The binder, a nanobody, covers a largely hydrophobic stretch of strands and flanking helices on B5G37_04640, a putative regulatory protein from Bacillota. Nothing here was tested at the bench: structures and binding effects alike are computed.

Target sequence: MQLINIGFGNVVSARRVIAVVSPESAPIKRLGQEARDRGMLIDASFGRKTKSVLIMDSGHVVWSSLTPDVLEQRFTTQTQEDGQMGEEE

Starting design: QVQLQESGGGLEQPGGSLRLSCATSGVLSSFAIIGWYRQAPGKQRELVATFIGGLYTLYADFVEGRFTISRDNAKNTVYLQMNGLRPEDTAVYYCHAQERPSGGGLGKDYWGQGTQVTVSS

The two are predicted to dock like this:
């Protein structure tokens, strides 16, 4: 099982991530608020500015303070070394 | 390599309608994101409407219920039905697709060449 560190020691299963998008557009921001209203939001930004929005195959919406570029690196690194837990920040 | 080809743009009067099509060379249902952006001269490209997996359909606020995104998985084609056209809808409309994140990182983005939509009287 490949786990991706999404900040502050939180991890997600890489194969469960459908998409990673920027929170810059109003529709993506609305998606997050609607997910919160349905109990489907996971806020892993811990009071920091959200810089990435992950969409899980369960329909959960995840807020992370890591940029898409940082997450890109972690997807690539974890693929090369399958089976390791998420990386230290 | 995924190829995206838009069609259906043109000149319309205010209040008119157009239907844009985007034919994909890949399996439509396998994309993480598939939808439409637009770019007017001197402006940044902006989201119009998109599907995220089989889970979410999103529209920009400026759409105001006038546009509908749809897809036909058998034809590997995504559509944008544009009704109630306004002069501010004048832009180049781009089809956009993104693959799912995988062992090679985040999914790669693909863009079409664009189709011009012009709304004037």
């Amino acid at each position: 099982m490949q786990l991706i560190n999404i900040g502050f020691g939180n991890v997600v299963s890489a194969r469960r991530v459908i998409a990673v998008v920027s929170p810059e557009s109003a529709p993506i921001k609305r998606l997050g608020q609607e997910a919160r209203d349905r109990g489907m939001l996971i806020d892993a930004s811990f009071g920091r500015k959200t810089k990435s929005v992950l969409i899980m195959d369960s329909g959960h919406v995840v807020w992370s303070s890591l940029t898409p570029d940082v997450l890109e690196q972690r997807f690539t690194t974890q693929t090369q070394e399958d089976g390791q837990m998420g990386e230290e920040e | 390599q995924v190829q995206l080809q838009e069609s259906g743009g043109g000149l319309e009067q205010p209040g008119g309608s157009l239907r844009l099509s985007c034919a994909t060379s890949g399996v439509l249902s396998s994309f993480a994101i598939i939808g439409w952006y637009r770019q007017a001269p001197g402006k940044q490209r902006e989201l119009v409407a998109t599907f995220i997996g089989g889970l979410y359909t999103l529209y920009a606020d400026f759409v105001e219920g006038r546009f509908t995104i749809s897809r036909d998985n058998a034809k590997n084609t995504v559509y944008l039905q544009m009704n109630g056209l306004r002069p501010e809808d004048t832009a180049v409309y781009y089809c956009h697709a993104q693959e799912r994140p995988s062992g090679g990182g985040l999914g790669k983005d693909y863009w079409g060449q664009g189709t011009q939509v012009t709304v004037s009287s």

Residues are numbered sequentially along each chain, not by an antibody scheme.

## Candidate 1: positions 56 and 58

Swapping Tyr56 to Lys and Leu58 to Ile in the binder's CDR2 greatly reduces predicted binding. Tyr56 packs against the target's Leu31, Ile55, Gly59 and Val61 and hydrogen-bonds to Arg38 and the Gly59 backbone, while Leu58 rests on the target's Pro27 and Leu31. The candidate has no reliable pose, and neither swap can be singled out.

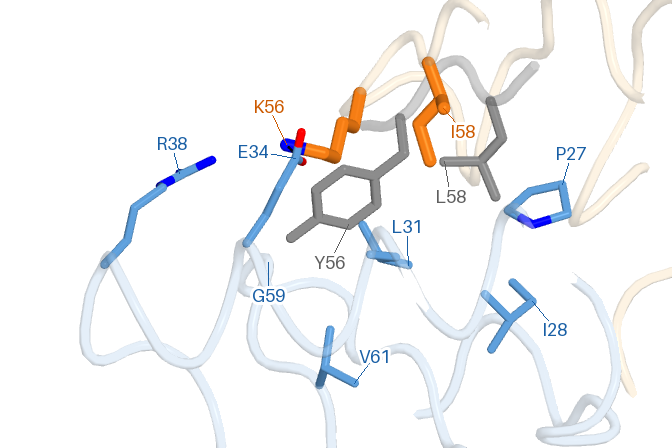
Tyr56 to Lys and Leu58 to Ile near target Pro27, Leu31 and Arg38, with old side chains gray, new ones orange and target residues blue. Dashes in these pictures mark polar contacts in a single prediction; the text counts only contacts that most of the models share.

## Candidate 2: position 103

Gly103 to Pro, in CDR3, leaves predicted binding about unchanged. Glycine's backbone hydrogen bond to the target's Thr79 gives way to a glancing contact with its Gln2, and binder Arg100 comes off target Ile18. These losses appear affordable.

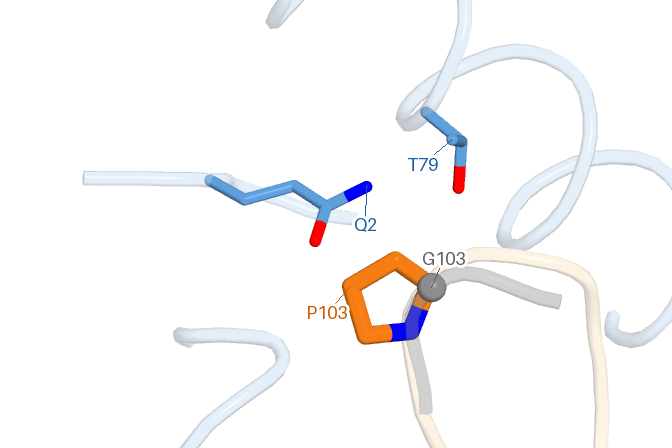
Gly103 to Pro, with target Gln2 and Thr79.

## Candidate 3: positions 56 and 106

With Tyr56 to Glu and Leu106 to Gly, the candidate is far inferior by the score. It gives up the tyrosine ring and the CDR3 leucine that lies against the target's Val20, Pro68, Glu72 and Phe75. No dependable pose emerges to show which loss matters more.

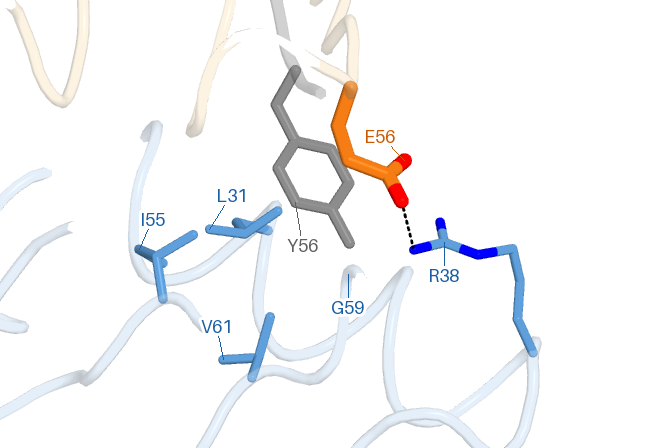
Tyr56 to Glu, with target Leu31, Arg38 and Val61.

## Candidate 4: position 56

Tyr56 to His alone is expected to give a much weaker binder. The model cannot place it with confidence. Histidine is aromatic but shorter and more polar, so it probably cannot both cover the target's hydrophobic patch and reproduce tyrosine's hydrogen bonds.

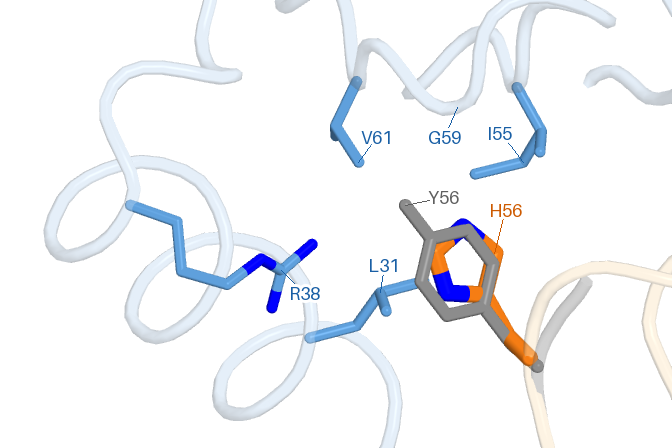
Tyr56 to His, with target Leu31, Arg38 and Ile55.

## Candidate 5: position 104

Predicted binding holds roughly steady when Gly104 changes to Glu in CDR3. Glycine only grazes the target's Glu72, Thr76 and Thr79, and glutamate still grazes Glu72 and Thr76. The position seems peripheral enough to accept a charge.

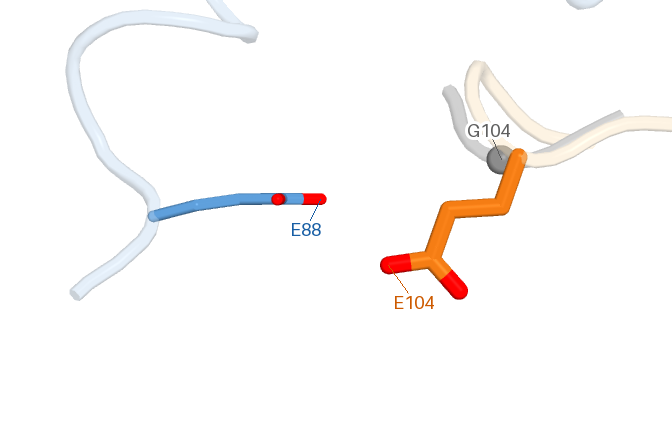
Gly104 to Glu, with target Glu88.

## Candidate 6: positions 32 and 59

Ala32 to Met in CDR1, together with Tyr59 to Asp in CDR2, sharply reduces predicted binding. Ala32 sits against the target's Ile18, and Tyr59's backbone hydrogen-bonds to its Arg30. Methionine may be too bulky here, but with paired swaps and no trustworthy pose, that remains a guess.

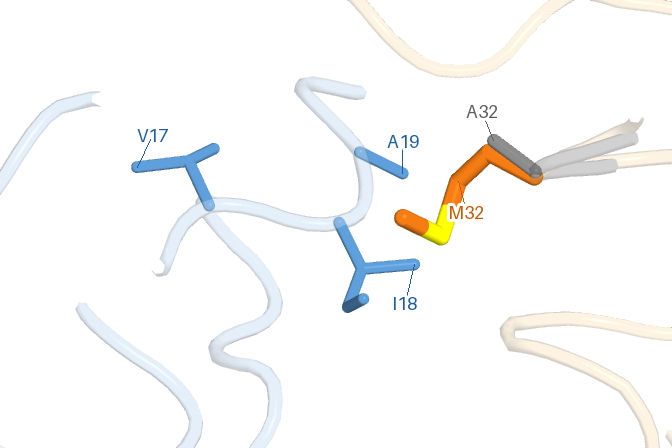
Ala32 to Met, laid onto the earlier design's pose, with target Val17, Ile18 and Ala19.

## Candidate 7: position 58

Leu58 to Met makes the candidate far inferior by the score. Methionine meets the same target residues, Pro27 and Leu31, so the contacts do not explain the drop. Leucine's branched, less flexible shape may simply fit better.

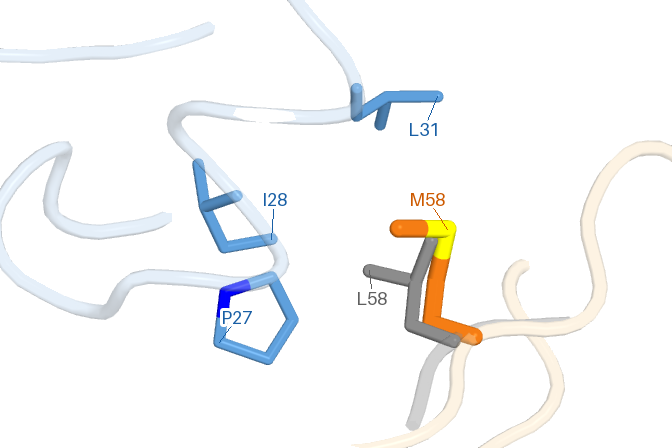
Leu58 to Met, with target Pro27, Ile28 and Leu31.

## Candidate 8: position 100

Changing Arg100 to Lys in CDR3 is expected to yield a weaker binder. Arginine packs against the target's Ile18, which lysine hardly reaches. Binder Ala32 also loses Ile18, and binder Leu55 loses target Gly59. With the charge preserved, arginine's length and flat tip are probably what count.

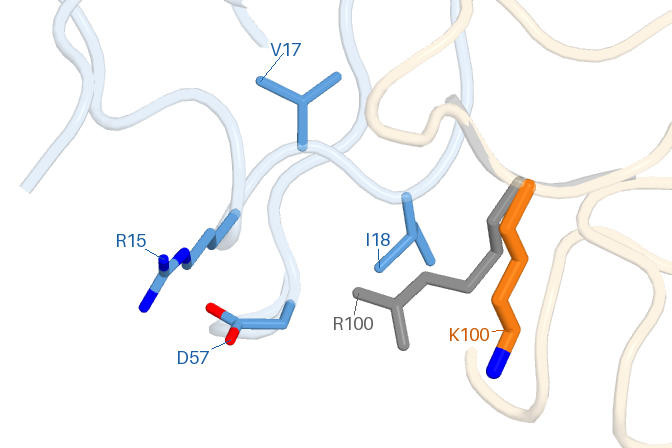
Arg100 to Lys, with target Arg15, Ile18 and Asp57.

## Candidate 9: position 105

Gly105 to Asp, in CDR3, reduces predicted binding. Glycine skims the target's Glu72, Phe75 and Thr76, whereas aspartate brings a negative charge close to Glu72, a likely source of repulsion. The backbone hydrogen bond from binder Leu106 to Glu72 also disappears.

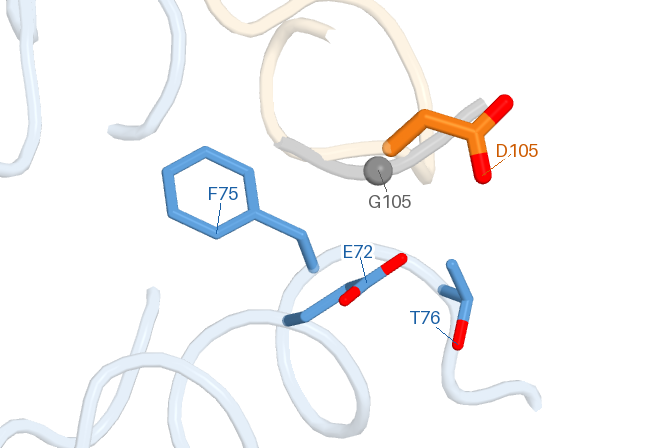
Gly105 to Asp, with target Glu72, Phe75 and Thr76.

## Candidate 10: position 52

With Ile52 to Thr in CDR2, predicted binding falls steeply. Isoleucine packs against the target's Ile55, and the threonine version finds no convincing pose. A smaller side chain with a hydroxyl presumably suits this greasy spot poorly.

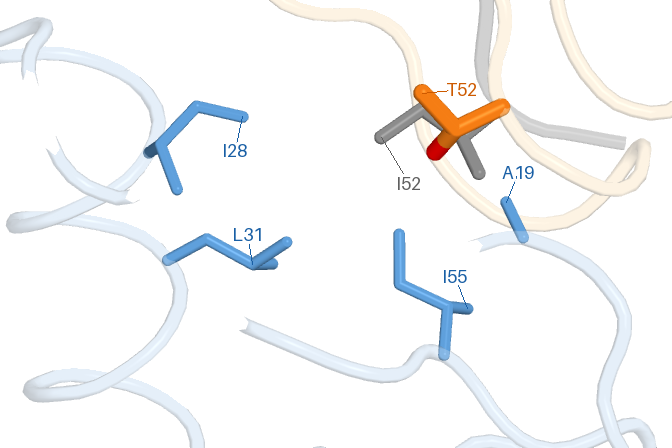
Ile52 to Thr, with target Ala19, Leu31 and Ile55.

## Candidate 11: position 105

Gly105 to Arg is inferior by the score. Arginine forms no salt bridge with the target's Glu72 and only brushes its Phe75. Binder Gly104 gains a backbone hydrogen bond to target Thr76, but Leu106 loses its bond to Glu72, and binder Pro101 leaves target Ala19. Either charge at 105 may unsettle the loop.

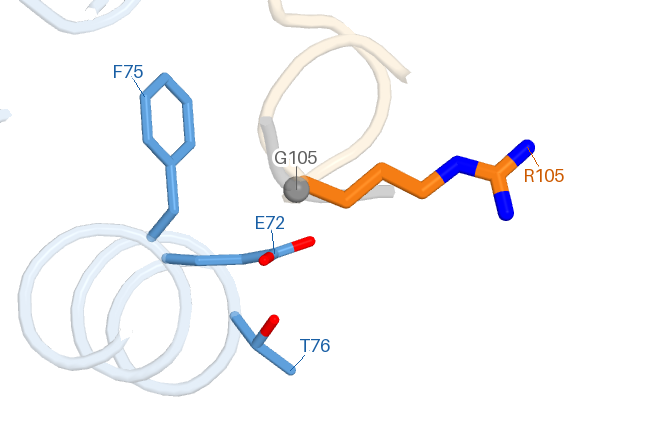
Gly105 to Arg, with target Glu72, Phe75 and Thr76.

## Candidate 12: positions 105 and 106

Pairing Gly105 to Asn with Leu106 to Gly leaves predicted binding essentially unchanged. Both new residues touch the target's Glu72 helix only lightly. Binder Pro101 picks up target Val17, while Tyr56 loses target Val61. Leu106's packing thus looks dispensable, at least alongside Asn105, suggesting that the tyrosine swap was the costlier one in candidate 3.

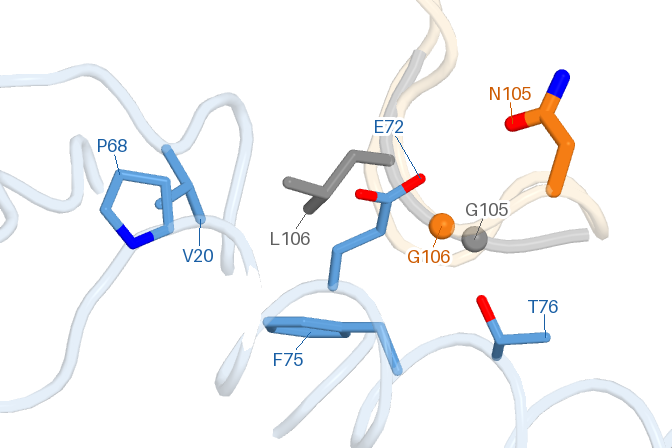
Leu106 to Gly and Gly105 to Asn, with target Val20, Glu72 and Phe75.

## Candidate 13: positions 56 and 58

Tyr56 to Trp plus Leu58 to Val is expected to make a weaker binder. Tryptophan keeps the hydrogen bond to the target's Gly59 backbone and reaches Glu34 and Ala35, but loses Ile55 and the hydrogen bond to Arg38. Valine retains Pro27 and Leu31, while binder Leu55 slips off target Asp57 and Gly59. The larger ring may displace the loop, though valine could share the blame.

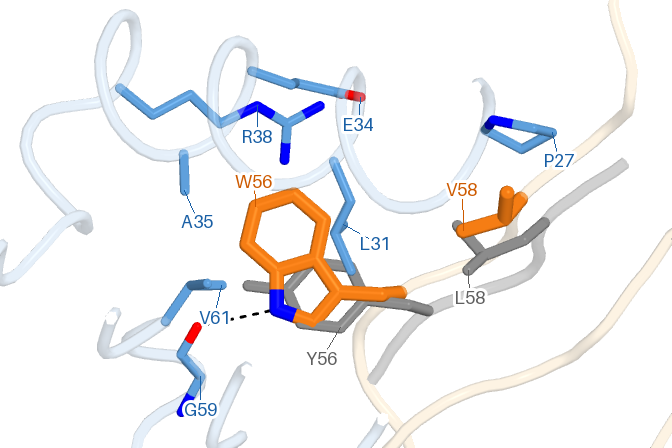
Tyr56 to Trp and Leu58 to Val, with target Pro27, Leu31, Glu34 and Arg38.

## Candidate 14: position 101

Predicted binding is reduced by Pro101 to Ile in CDR3. Isoleucine keeps proline's contacts with the target's Ile18, Ala19 and Phe75 and adds Val17. However, binder Arg100 loses Ile18, and Leu106 loses its hydrogen bond to target Glu72. Proline's rigid ring may help shape the loop.

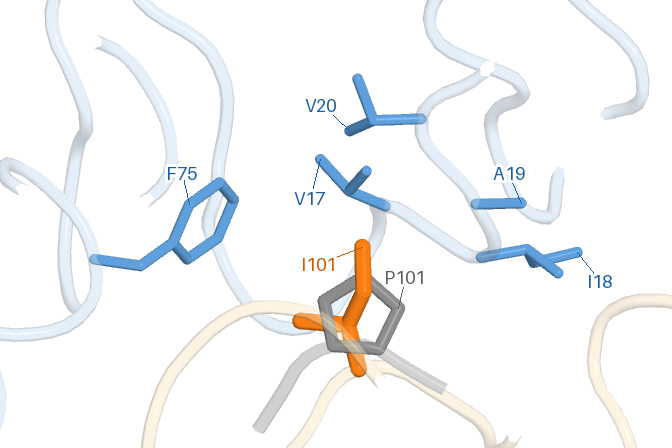
Pro101 to Ile, with target Val17, Ile18 and Phe75.

## Candidate 15: position 32

Ala32 to Gly improves predicted binding. Glycine itself makes only faint contact with the target's Ile18 and Ala19, but binder Ile33 gains target Val21, Leu55 gains Ile18, and Pro101 gains Val17. Removing the methyl group may let the loops settle closer to this strand. Gly32 is carried forward in the new best design so far.

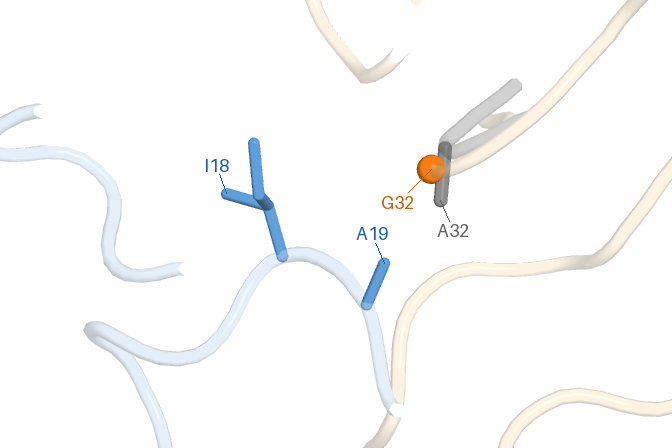
Ala32 to Gly, with target Ile18 and Ala19.

## Candidate 16: positions 98 and 103

Adding Gln98 to Lys and Gly103 to Pro, both in CDR3, gives a candidate superior by the score. Glutamine skims the target's Ala19 and Val20, and lysine only Val20. Proline, like the glycine before it, lightly touches the helix carrying target Phe75, and binder Ile33 loses Val21. These contacts do not explain the gain. Pro103 made little difference before Gly32 was present, but neither swap is isolated here. Both are kept.

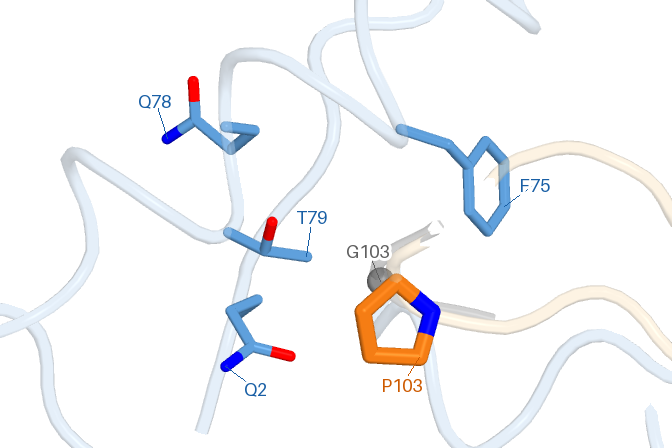
Gly103 to Pro, with target Gln2, Phe75, Gln78 and Thr79.

## Candidate 17: positions 56 and 58

Tyr56 to Arg with Leu58 to Phe is expected to be a far weaker binder than the best design so far. Arginine retains only the hydrogen bond to the target's Gly59 backbone. Phenylalanine keeps target Pro27 but trades Ile28 and Leu31 for Arg30, and binder Ile52 and Leu55 both leave target Ile18. Together, the swaps appear to break up CDR2's hydrophobic fit.

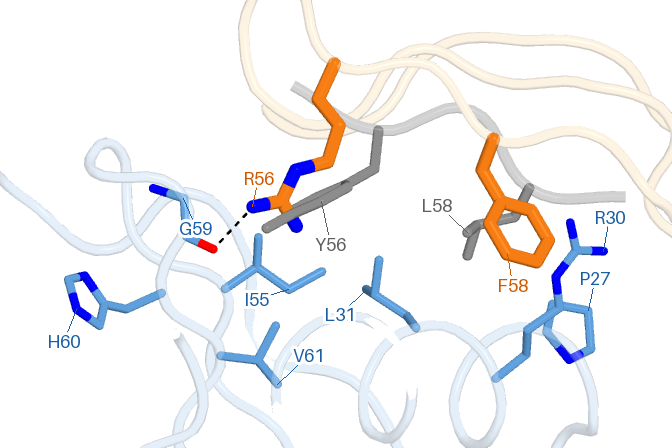
Tyr56 to Arg and Leu58 to Phe, with target Pro27, Arg30, Leu31 and Gly59.

## Candidate 18: position 58

Swapping Leu58 to Ser greatly reduces predicted binding. Serine hydrogen-bonds to the backbone of the target's Pro27 but gives up leucine's packing on Pro27, Ile28 and Leu31. Binder Ile52 also loses target Ile18. The polar bond seems a poor substitute for a well-fitted hydrophobic side chain.

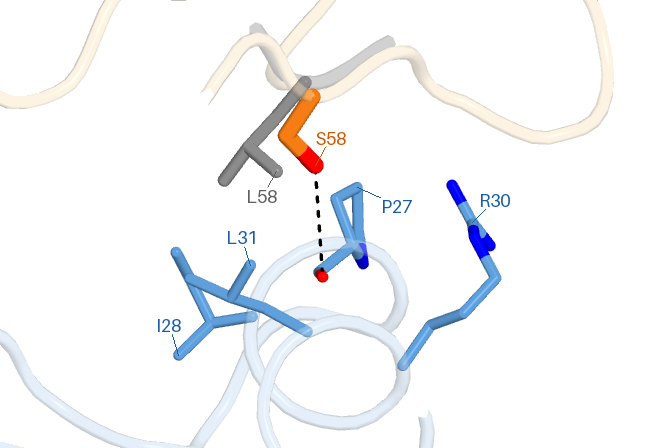
Leu58 to Ser, with target Pro27, Ile28 and Leu31.

## What the target wants from a binder

The best design overall is candidate 16, carrying Ala32 to Gly, Gln98 to Lys and Gly103 to Pro. It is far superior to the start by the score, and its interface is predicted with confidence.

Final design: QVQLQESGGGLEQPGGSLRLSCATSGVLSSFGIIGWYRQAPGKQRELVATFIGGLYTLYADFVEGRFTISRDNAKNTVYLQMNGLRPEDTAVYYCHAKERPSPGGLGKDYWGQGTQVTVSS

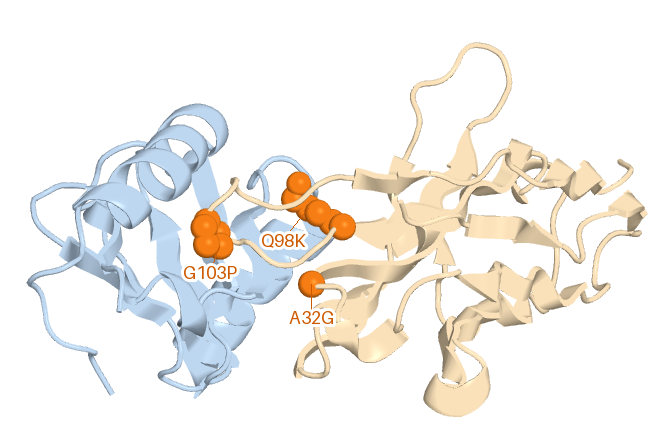
The whole final complex, with the target pale blue, the binder pale orange and side chains that differ from the start as orange spheres.

The predictions favor an intact CDR2 core. Binder Ile52 supplies a hydrophobic side chain for the target's Ile18 and Ile55. Tyr56 combines a ring against target Leu31 and Val61 with hydrogen bonds to Arg38 and Gly59. Leu58 fits target Pro27, Ile28 and Leu31, where even methionine fares badly. A salt bridge from framework Asp61 to target Arg30 persists, though it was never varied.

Along the target's Ile18 strand, the predictions favor glycine at binder position 32, arginine at 100 and proline at 101. Lys98 and Pro103 are favored as a pair, while 104 and 106 seem more tolerant. They argue against charge at 105, smaller polar residues in the CDR2 core, and assuming that a chemically similar side chain will fit equally well.